The target is a protein-tyrosine-phosphatase from Agrococcus. Its site combines exposed strands with neighbouring helices and loops, and offers backbone groups, small nonpolar side chains and several charged residues, many of them arginines. The binder is a nanobody (VHH). Every structure and binding outcome described here is computed, and none has been measured.

Target sequence: MPEPSPPRDADASGDDAVFRILTVCSGNLCRSPLAEQLLRARLSSPEWRDLAAVEVASAGTVARDGEPMDARAAGEADRLGLRDAGVHRTRRLRAEHVERADLVVAMAQEHRAACARLVPSATRRTFTLPELAAILTSLARADAPPLEQATGAGGAARLRAVVSAAGVERGMMPPWQGDELDIADPFRRGRLAHRRTARAVDGHVAVVAERLRELAQRR

Starting nanobody: EVQLVESGGGLVQAGGSLRLSCAASGFTFSINNMYWYRQAPGKEREWVAAINIGGNTFYADSVKGRFTISRDNSKNTVYLQMNSLKPEDTAVYYCNVYDQLSTEPDGRYWGQGTQVTVSS

Here is the predicted structure of the unmutated complex.
Amino acid sequence: MPEPSPPRDADASGDDAVFRILTVCSGNLCRSPLAEQLLRARLSSPEWRDLAAVEVASAGTVARDGEPMDARAAGEADRLGLRDAGVHRTRRLRAEHVERADLVVAMAQEHRAACARLVPSATRRTFTLPELAAILTSLARADAPPLEQATGAGGAARLRAVVSAAGVERGMMPPWQGDELDIADPFRRGRLAHRRTARAVDGHVAVVAERLRELAQRR
Amino acid sequence: EVQLVESGGGLVQAGGSLRLSCAASGFTFSINNMYWYRQAPGKEREWVAAINIGGNTFYADSVKGRFTISRDNSKNTVYLQMNSLKPEDTAVYYCNVYDQLSTEPDGRYWGQGTQVTVSS
């Protein structure tokens, strides 16, 4: 049997059943695993049964492979009802991760930039989490024009169309201020910093999940 | 080491049924989607069905209404119930996972497959 790895990502991305999300931070210890687990939980809910099987993974721009999730961050995941914090293992961000993703969700602007440096063609599908929440909310306005080419397409293709539209909408967004695009790094900080970061991640993930579903189902 | 072991294939007459199983080990089953693919002689491997961690199921058009994918997280096993089988369903059926914790560059693993043969 020849090696069973999939064909190039184009063949995998042409599979109408699967939509792939990658979350990215520095160490893959705190922010990106929390976003990963929250996205995985929300996008696997019954409301998503008519869309796509969503795969969610995470990586860190300077991560070491194989470390467990930060203990305080794992505590926040547990508080939020997530059951997968204990199985998380860190991994270093690689170009292959970015290439396979239909959507890259960075925790901060530096992580977004790192993904774009690794895979320049992914720039249009790479956003920070707060940025993406804002862009998708803008696209979901009642007076927005319909998205192109969603009619009759399978759920994964509709989600890719939403991501493409998000890339275009970015240029029309109002100017950002300061660190509005960033999720604060709680690493080596106390419980309150971790709680604030977890609340921010959870809130933005909830918006992203709802807007992706709404926009992909819009006729 | 990730291992996927398919079973349940065999010879069946058109209109019959088979149930395939895939026993999984070496990765965290409960957090990964599971997939079935098939490959007919002389053709490329094609996707058949998917099940996510929440139990939502997805099917290729050619099998909708006839095949049912399911999973049992307590047994680390994914199933494919195949009803109303047609000669066109003749293929080697493969279980598949993309495991985020893999040490391999692409993180995608295949079983060795189980043969399904549907006679007219």

Residues are numbered sequentially along each chain, not by an antibody scheme. At the start, the binder's CDR1 reaches target V54, E55 and V87, CDR2 lies along the stretch from target R40 to A53, and CDR3 meets target R40, E55, A57 and R100. Each mutant is made from, and compared with, the incumbent, the best design so far. All changes are in the binder.

## Mutant 1: I53P and L101N

With I53P in CDR2 and L101N in CDR3, predicted affinity increases greatly. Binder L101 only grazes target V87 and R89, whereas N101 hydrogen-bonds to both backbones and rests against R89. A small amide plausibly suits this exposed backbone better than a hydrocarbon does. Proline gives up most of I53's packing against target R40 and S44. Elsewhere, binder Y98 gains a hydrogen bond to target R91, and binder Q100 loses one to target R40. Neither change is tested alone, and both pass into the new incumbent.

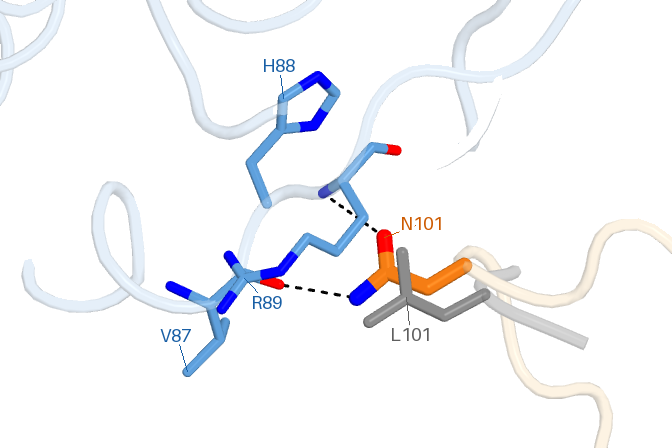
L101N beside target V87, H88 and R89, with the old side chain in gray, the new one in orange and target residues in blue. Dashes in these pictures mark polar contacts in a single prediction; the discussion ignores those that don't recur across predictions.

## Mutant 2: F58V

F58V in CDR2 is predicted to destabilize the complex severely. Phenylalanine covers target R49, A52 and A53; valine keeps only A53 and picks up A17. The binder shifts, its N33 loses a hydrogen bond to the target V54 backbone, and its Y35 and Y98 stop packing against target E55. The broad ring may help set the position of the whole nanobody.

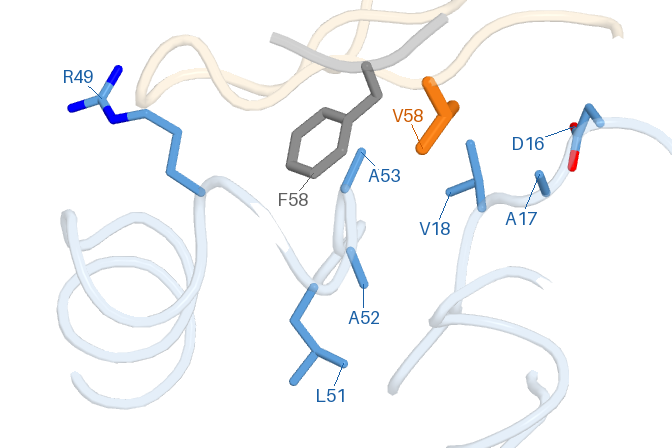
F58V with target A17, R49, A52 and A53.

## Mutant 3: F58H and S102A

Predicted affinity decreases sharply when F58H is paired with S102A in CDR3. In the incumbent, F58 covers the largely nonpolar patch around target A52, and the S102 backbone bonds to target R91. The mutant cannot be placed reliably, so its contacts are unknown. Histidine may be too polar for the patch, but either change could be responsible.

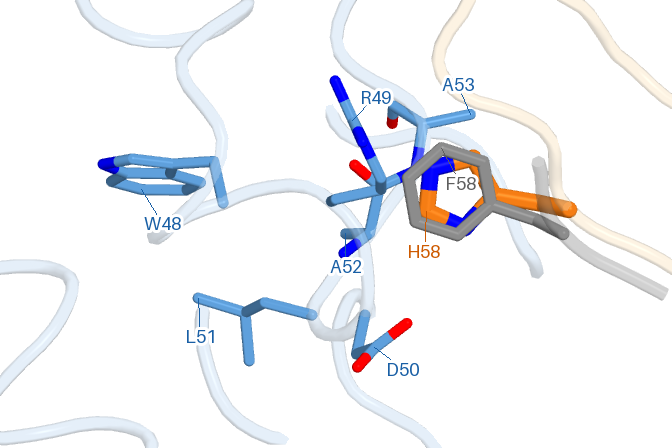
F58H beside the target stretch from W48 to A53.

## Mutant 4: N101W

N101W brings a large decrease in predicted affinity. Asparagine's bonds to the target V87 and R89 backbone disappear, and tryptophan lies against target R117 and P120 in an altered pose. Binder F58 leaves target R49, and binder Y98 leaves target R91 and R100. The bulky indole probably cannot reproduce the amide's close fit to the loop.

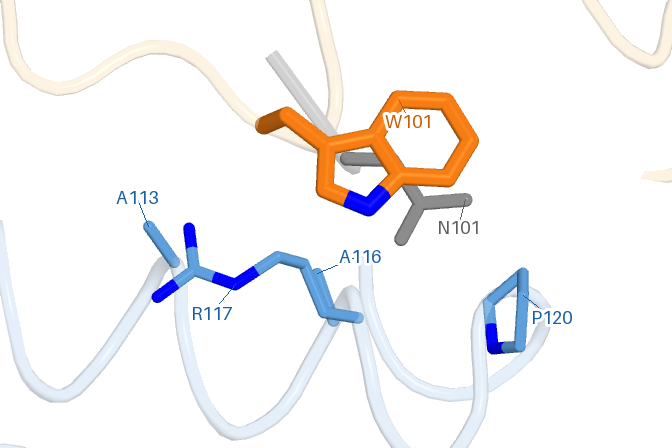
N101W near target R117 and P120, with the old binder laid onto the new pose.

## Mutant 5: Y98E

The CDR3 change Y98E is predicted to destabilize the complex greatly. Tyrosine lies against target E55 and R100 and hydrogen-bonds to target R91. No dependable pose emerges with glutamate. Despite the nearby arginines, losing the ring and placing a negative charge near target E55 may both be costly.

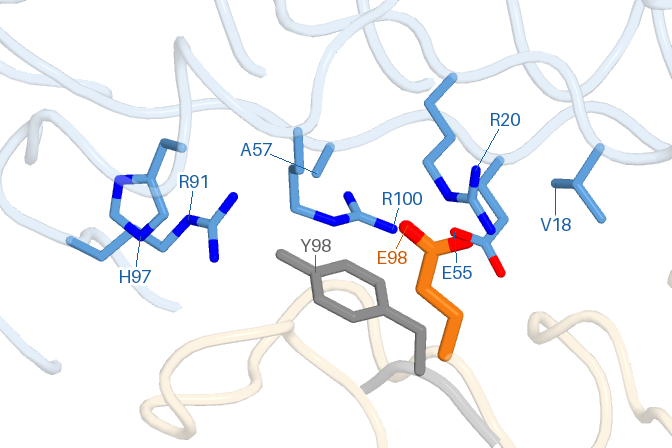
Y98E among target E55, R91 and R100, with the mutant laid onto the earlier design's pose.

## Mutant 6: S102Q

With S102Q, predicted affinity decreases steeply. Binder S102 bonds to target R91 through its backbone, while glutamine makes only glancing contact there. Since the lost bond belongs to the main chain, the longer side chain may act indirectly, by altering how the loop sits.

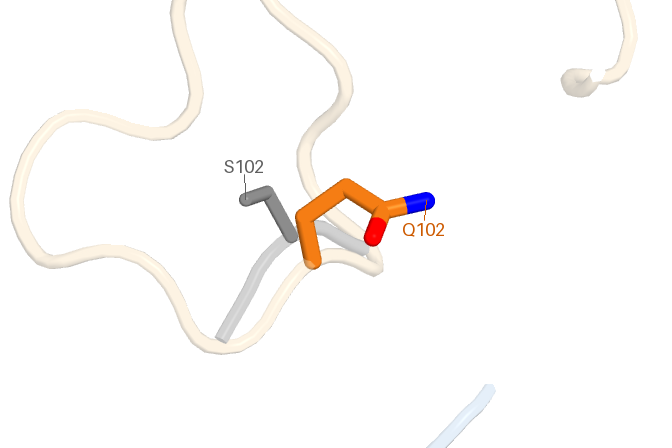
S102Q, with no target residue close enough to be drawn.

## Mutant 7: N33T

N33T in CDR1 is predicted to stabilize the complex, and it joins the incumbent. Threonine keeps asparagine's hydrogen bond to the target V54 backbone, so the differences lie elsewhere. Binder I31 gains packing and a backbone bond with target R40, and binder N52 bonds to the target A52 backbone, although binder N101 loses its hold on target R89. The compact, branched side chain may let CDR1 and CDR2 settle more snugly.

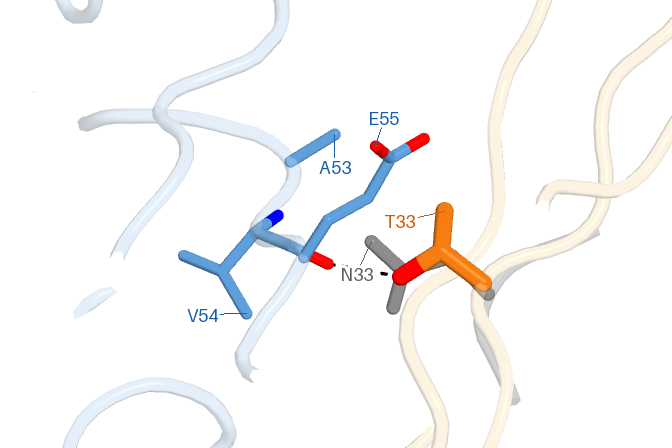
N33T next to target A53, V54 and E55.

## Mutant 8: Y98P and Q100S

Together, Y98P and Q100S cause predicted affinity to decrease greatly. Binder Y98 normally meets target E55, R91 and R100. In this incumbent, Q100 again bonds to target R40, and it also touches target A57 and makes a backbone bond to target R91. The mutant's placement is too uncertain to assign contacts. Proline removes the aromatic ring and constrains the backbone, a plausible cause that this pair alone cannot establish.

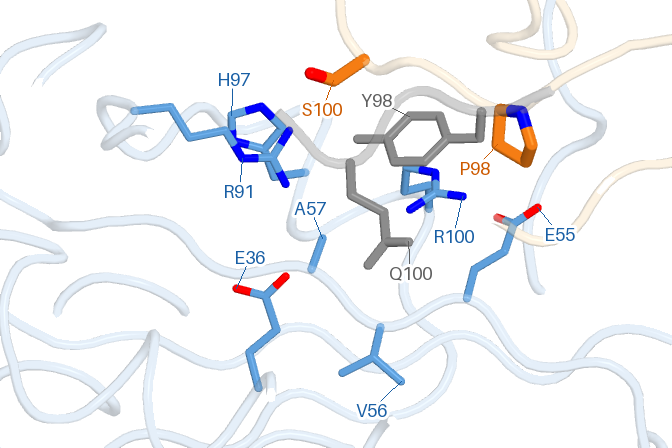
Y98P and Q100S near target E55, A57, R91 and R100, with the mutant laid onto the earlier design's pose.

## Mutant 9: G54S and Q100V

Combining G54S in CDR2 with Q100V is predicted to destabilize the complex strongly. Serine adds packing and a hydrogen bond at target S44, which glycine only brushes. Valine keeps the contact with target A57 but lacks Q100's bonds to target R40 and R91. The pose moves, parting binder I31 from target R40 and breaking the bond from binder T33 to target V54. These losses seem to outweigh the gain, whichever change drives them.

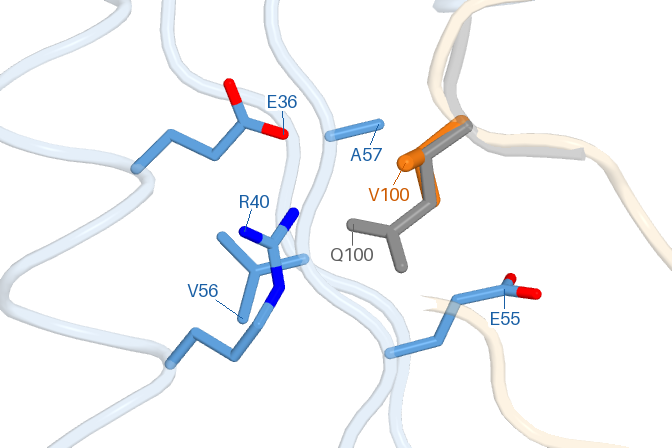
Q100V with target E36, R40, V56 and A57.

## Mutant 10: Y98W

Predicted affinity decreases by a wide margin with Y98W. Tryptophan still lies against target E55 and R100 and also reaches R20, but tyrosine's bond to target R91 is gone. Binder I31, T33 and N52 each lose a hydrogen bond too. Aromatic character alone appears insufficient, and tyrosine's size and hydroxyl may both matter.

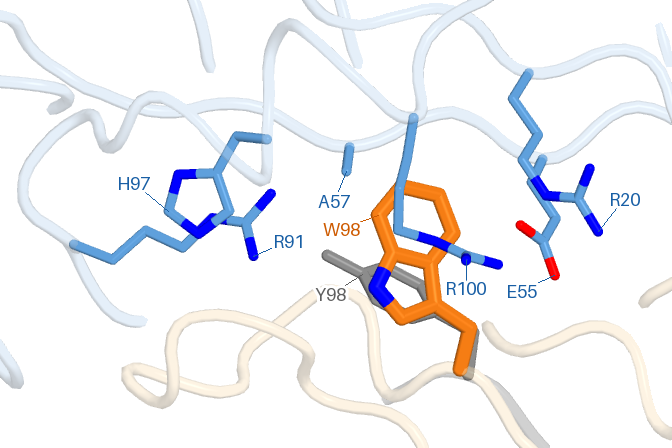
Y98W among target R20, E55, R91 and R100.

## Mutant 11: I31W and D106N

I31W in CDR1 and D106N in CDR3 produce a large decrease in predicted affinity. Tryptophan retains isoleucine's contacts with target R40, D84 and V87 and adds Q37. Binder D106 has no steady partner, and N106 merely skims target R100. Binder Y35 stops packing against target E55, but the contacts do not readily explain so large a loss.

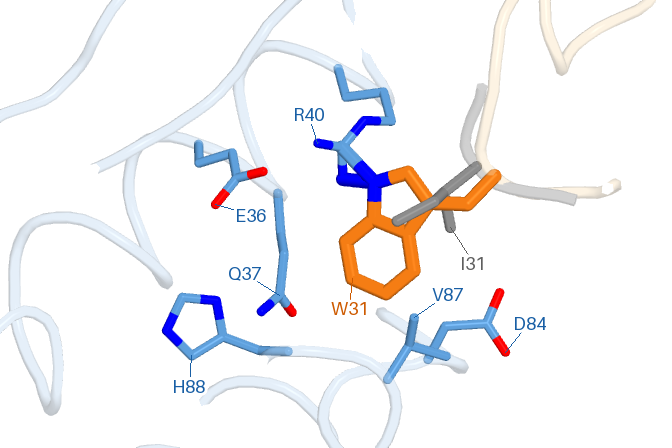
I31W with target Q37, R40, D84 and V87.

## Mutant 12: Q100S

With Q100S alone, predicted affinity increases, making this the incumbent. Serine stays against target A57 and gives up Q100's bonds to target R40 and R91, while binder N101 regains its packing and backbone bond with target R89. A smaller residue may leave its neighbour room to seat itself. The result also points to Y98P as the likely liability in mutant 8.

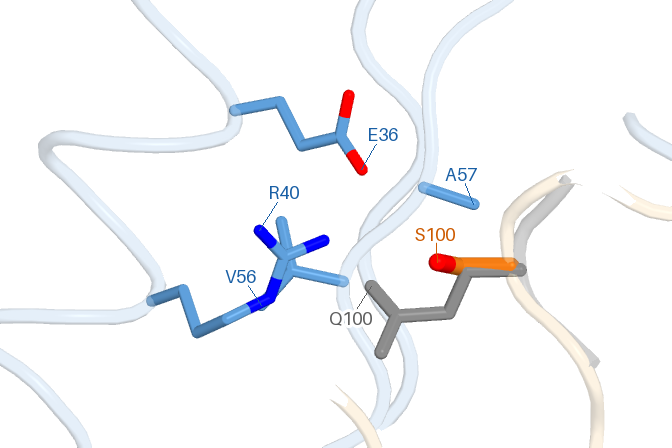
Q100S beside target E36, R40, V56 and A57.

## Mutant 13: T28I and S100N

T28I in CDR1 plus S100N is predicted to destabilize the complex considerably. Isoleucine touches target V87 just as threonine does. Asparagine keeps serine's contact with target A57 and adds a bond to the target V56 backbone, but binder N101 again lets go of target R89. The new bond may come at the expense of a more useful one.

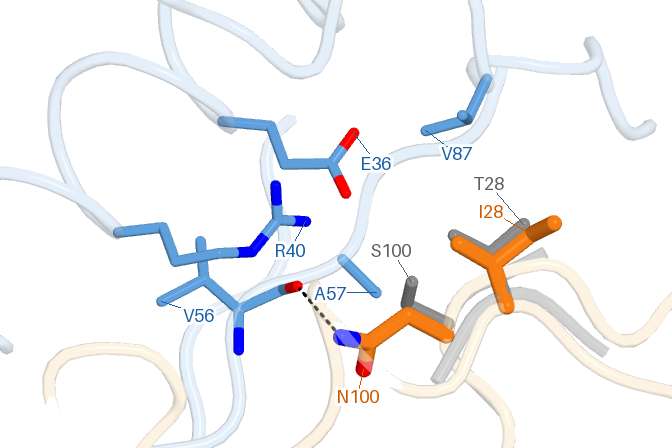
T28I and S100N with target V56, A57 and V87.

## Mutant 14: S100R

Predicted affinity decreases with S100R. Where serine touches only target A57, arginine adds a salt bridge to target E36 and hydrogen bonds to target S58 and the R89 backbone. It also brings positive charge close to target R40 and R91, and binder S102 loses its bond to R91. Repulsion and crowding probably outweigh the added contacts.

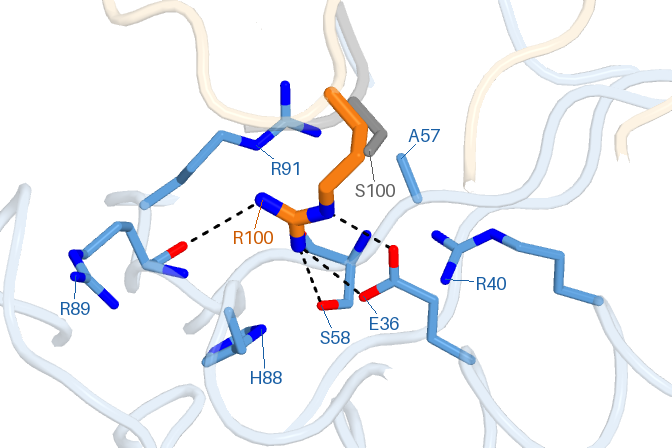
S100R among target E36, R40, S58, R89 and R91.

## Mutant 15: T33M and N56W

Pairing T33M with N56W in CDR2 sharply decreases predicted affinity. Methionine lies along target A53 to E55 but lacks threonine's bond to the V54 backbone. Tryptophan adds packing against target S44 and P46, yet of asparagine's bonds to the target S44 and S45 backbone it keeps only the first. Binder I31, Y35 and N52 also lose contacts, though binder S100 gains a backbone bond to target R91. Trading polar fit for bulk seems unfavorable, but neither change is isolated.

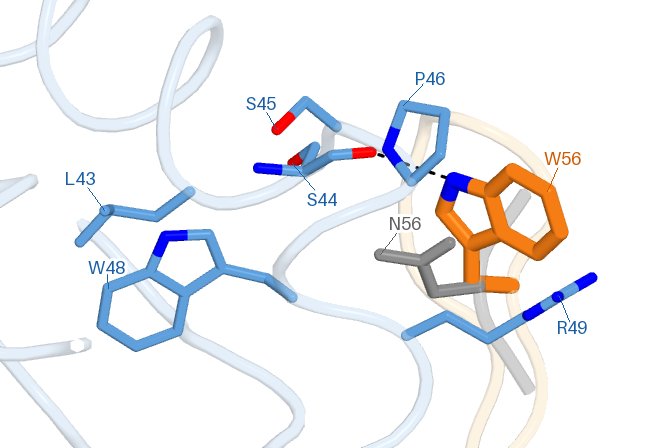
N56W beside target S44, S45, P46 and R49.

## Mutant 16: Y35T and F58Y

Y35T in CDR1 with F58Y is predicted to destabilize the complex heavily. Binder Y35 touches target V18 and hydrogen-bonds to target E55, whereas threonine makes no lasting contact. Binder Y58 preserves phenylalanine's packing and adds bonds to the target W48 and A52 backbone, while binder N52 loses its own bond to A52. Removing Y35 looks the likelier cause, though F58Y is untested alone.

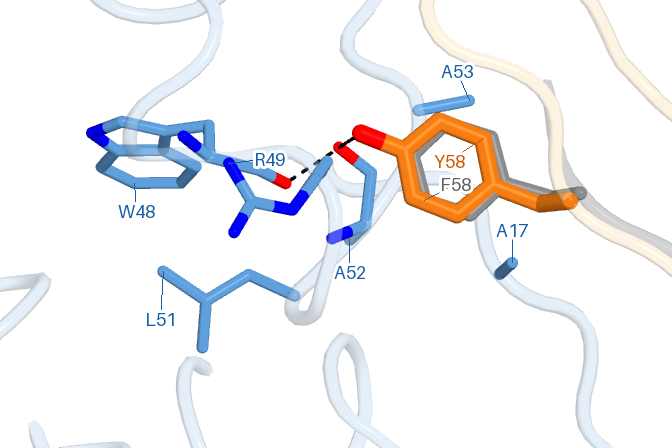
F58Y with target W48, R49, L51, A52 and A53.

## Mutant 17: S100N

On its own, S100N decreases predicted affinity. The residue still touches target A57 and adds bonds to target V56 and R91, but binder N101 loses target R89, as in mutant 13. S100N is therefore enough to disturb that contact, and the larger decrease in mutant 13 suggests that T28I adds a cost there.

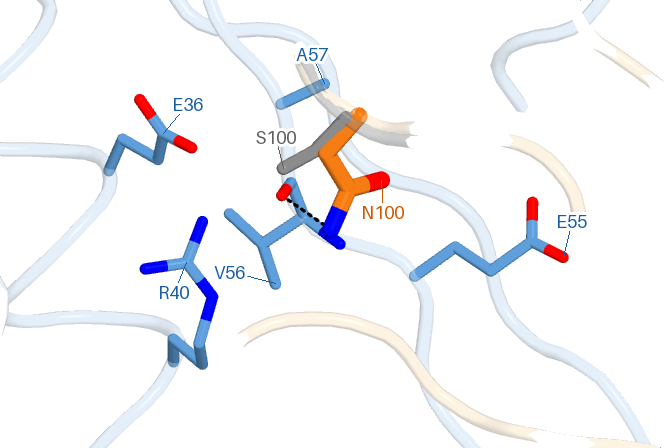
S100N near target E36, R40, V56 and A57.

## The final design and what the target favors

The best design overall is mutant 12, which carries N33T, I53P, Q100S and L101N. Its predicted affinity is far above that of the starting nanobody, and its interface is modelled with confidence.

Final nanobody: EVQLVESGGGLVQAGGSLRLSCAASGFTFSINTMYWYRQAPGKEREWVAAINPGGNTFYADSVKGRFTISRDNSKNTVYLQMNSLKPEDTAVYYCNVYDSNSTEPDGRYWGQGTQVTVSS

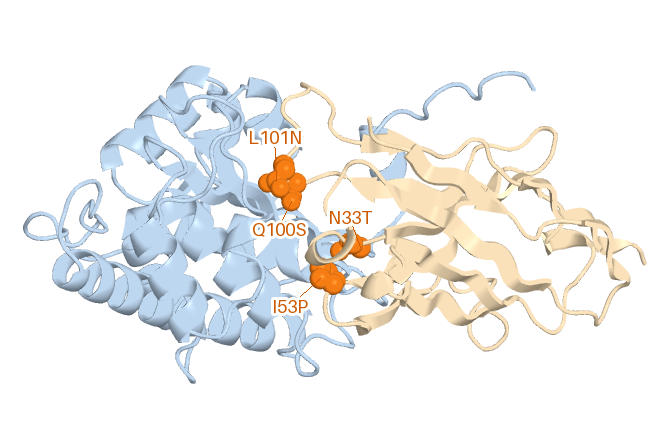
The whole final complex, with the target in pale blue, the binder in pale orange and side chains that differ from the start as orange spheres.

The predictions favor compact polar residues that bond to the target's exposed backbone: threonine at binder position 33 for target V54, and asparagine at 101 for target V87 and R89. Binder N52 and N56 make similar bonds. Serine is preferred at binder positions 100 and 102, probably because it lets CDR3 lie close to the target loop.

Aromatic residues carry much of the remaining modelled interface. Binder F58 covers the patch from target R49 to A53, binder Y98 spans target E55, R91 and R100, and binder Y35 meets target V18 and E55, although its importance is inferred from a paired change.

The predictions argue against removing those rings, placing tryptophan at binder position 98 or 101, or putting a longer or positively charged side chain at 100. Added contacts count for little when they displace existing hydrogen bonds to the target's backbone.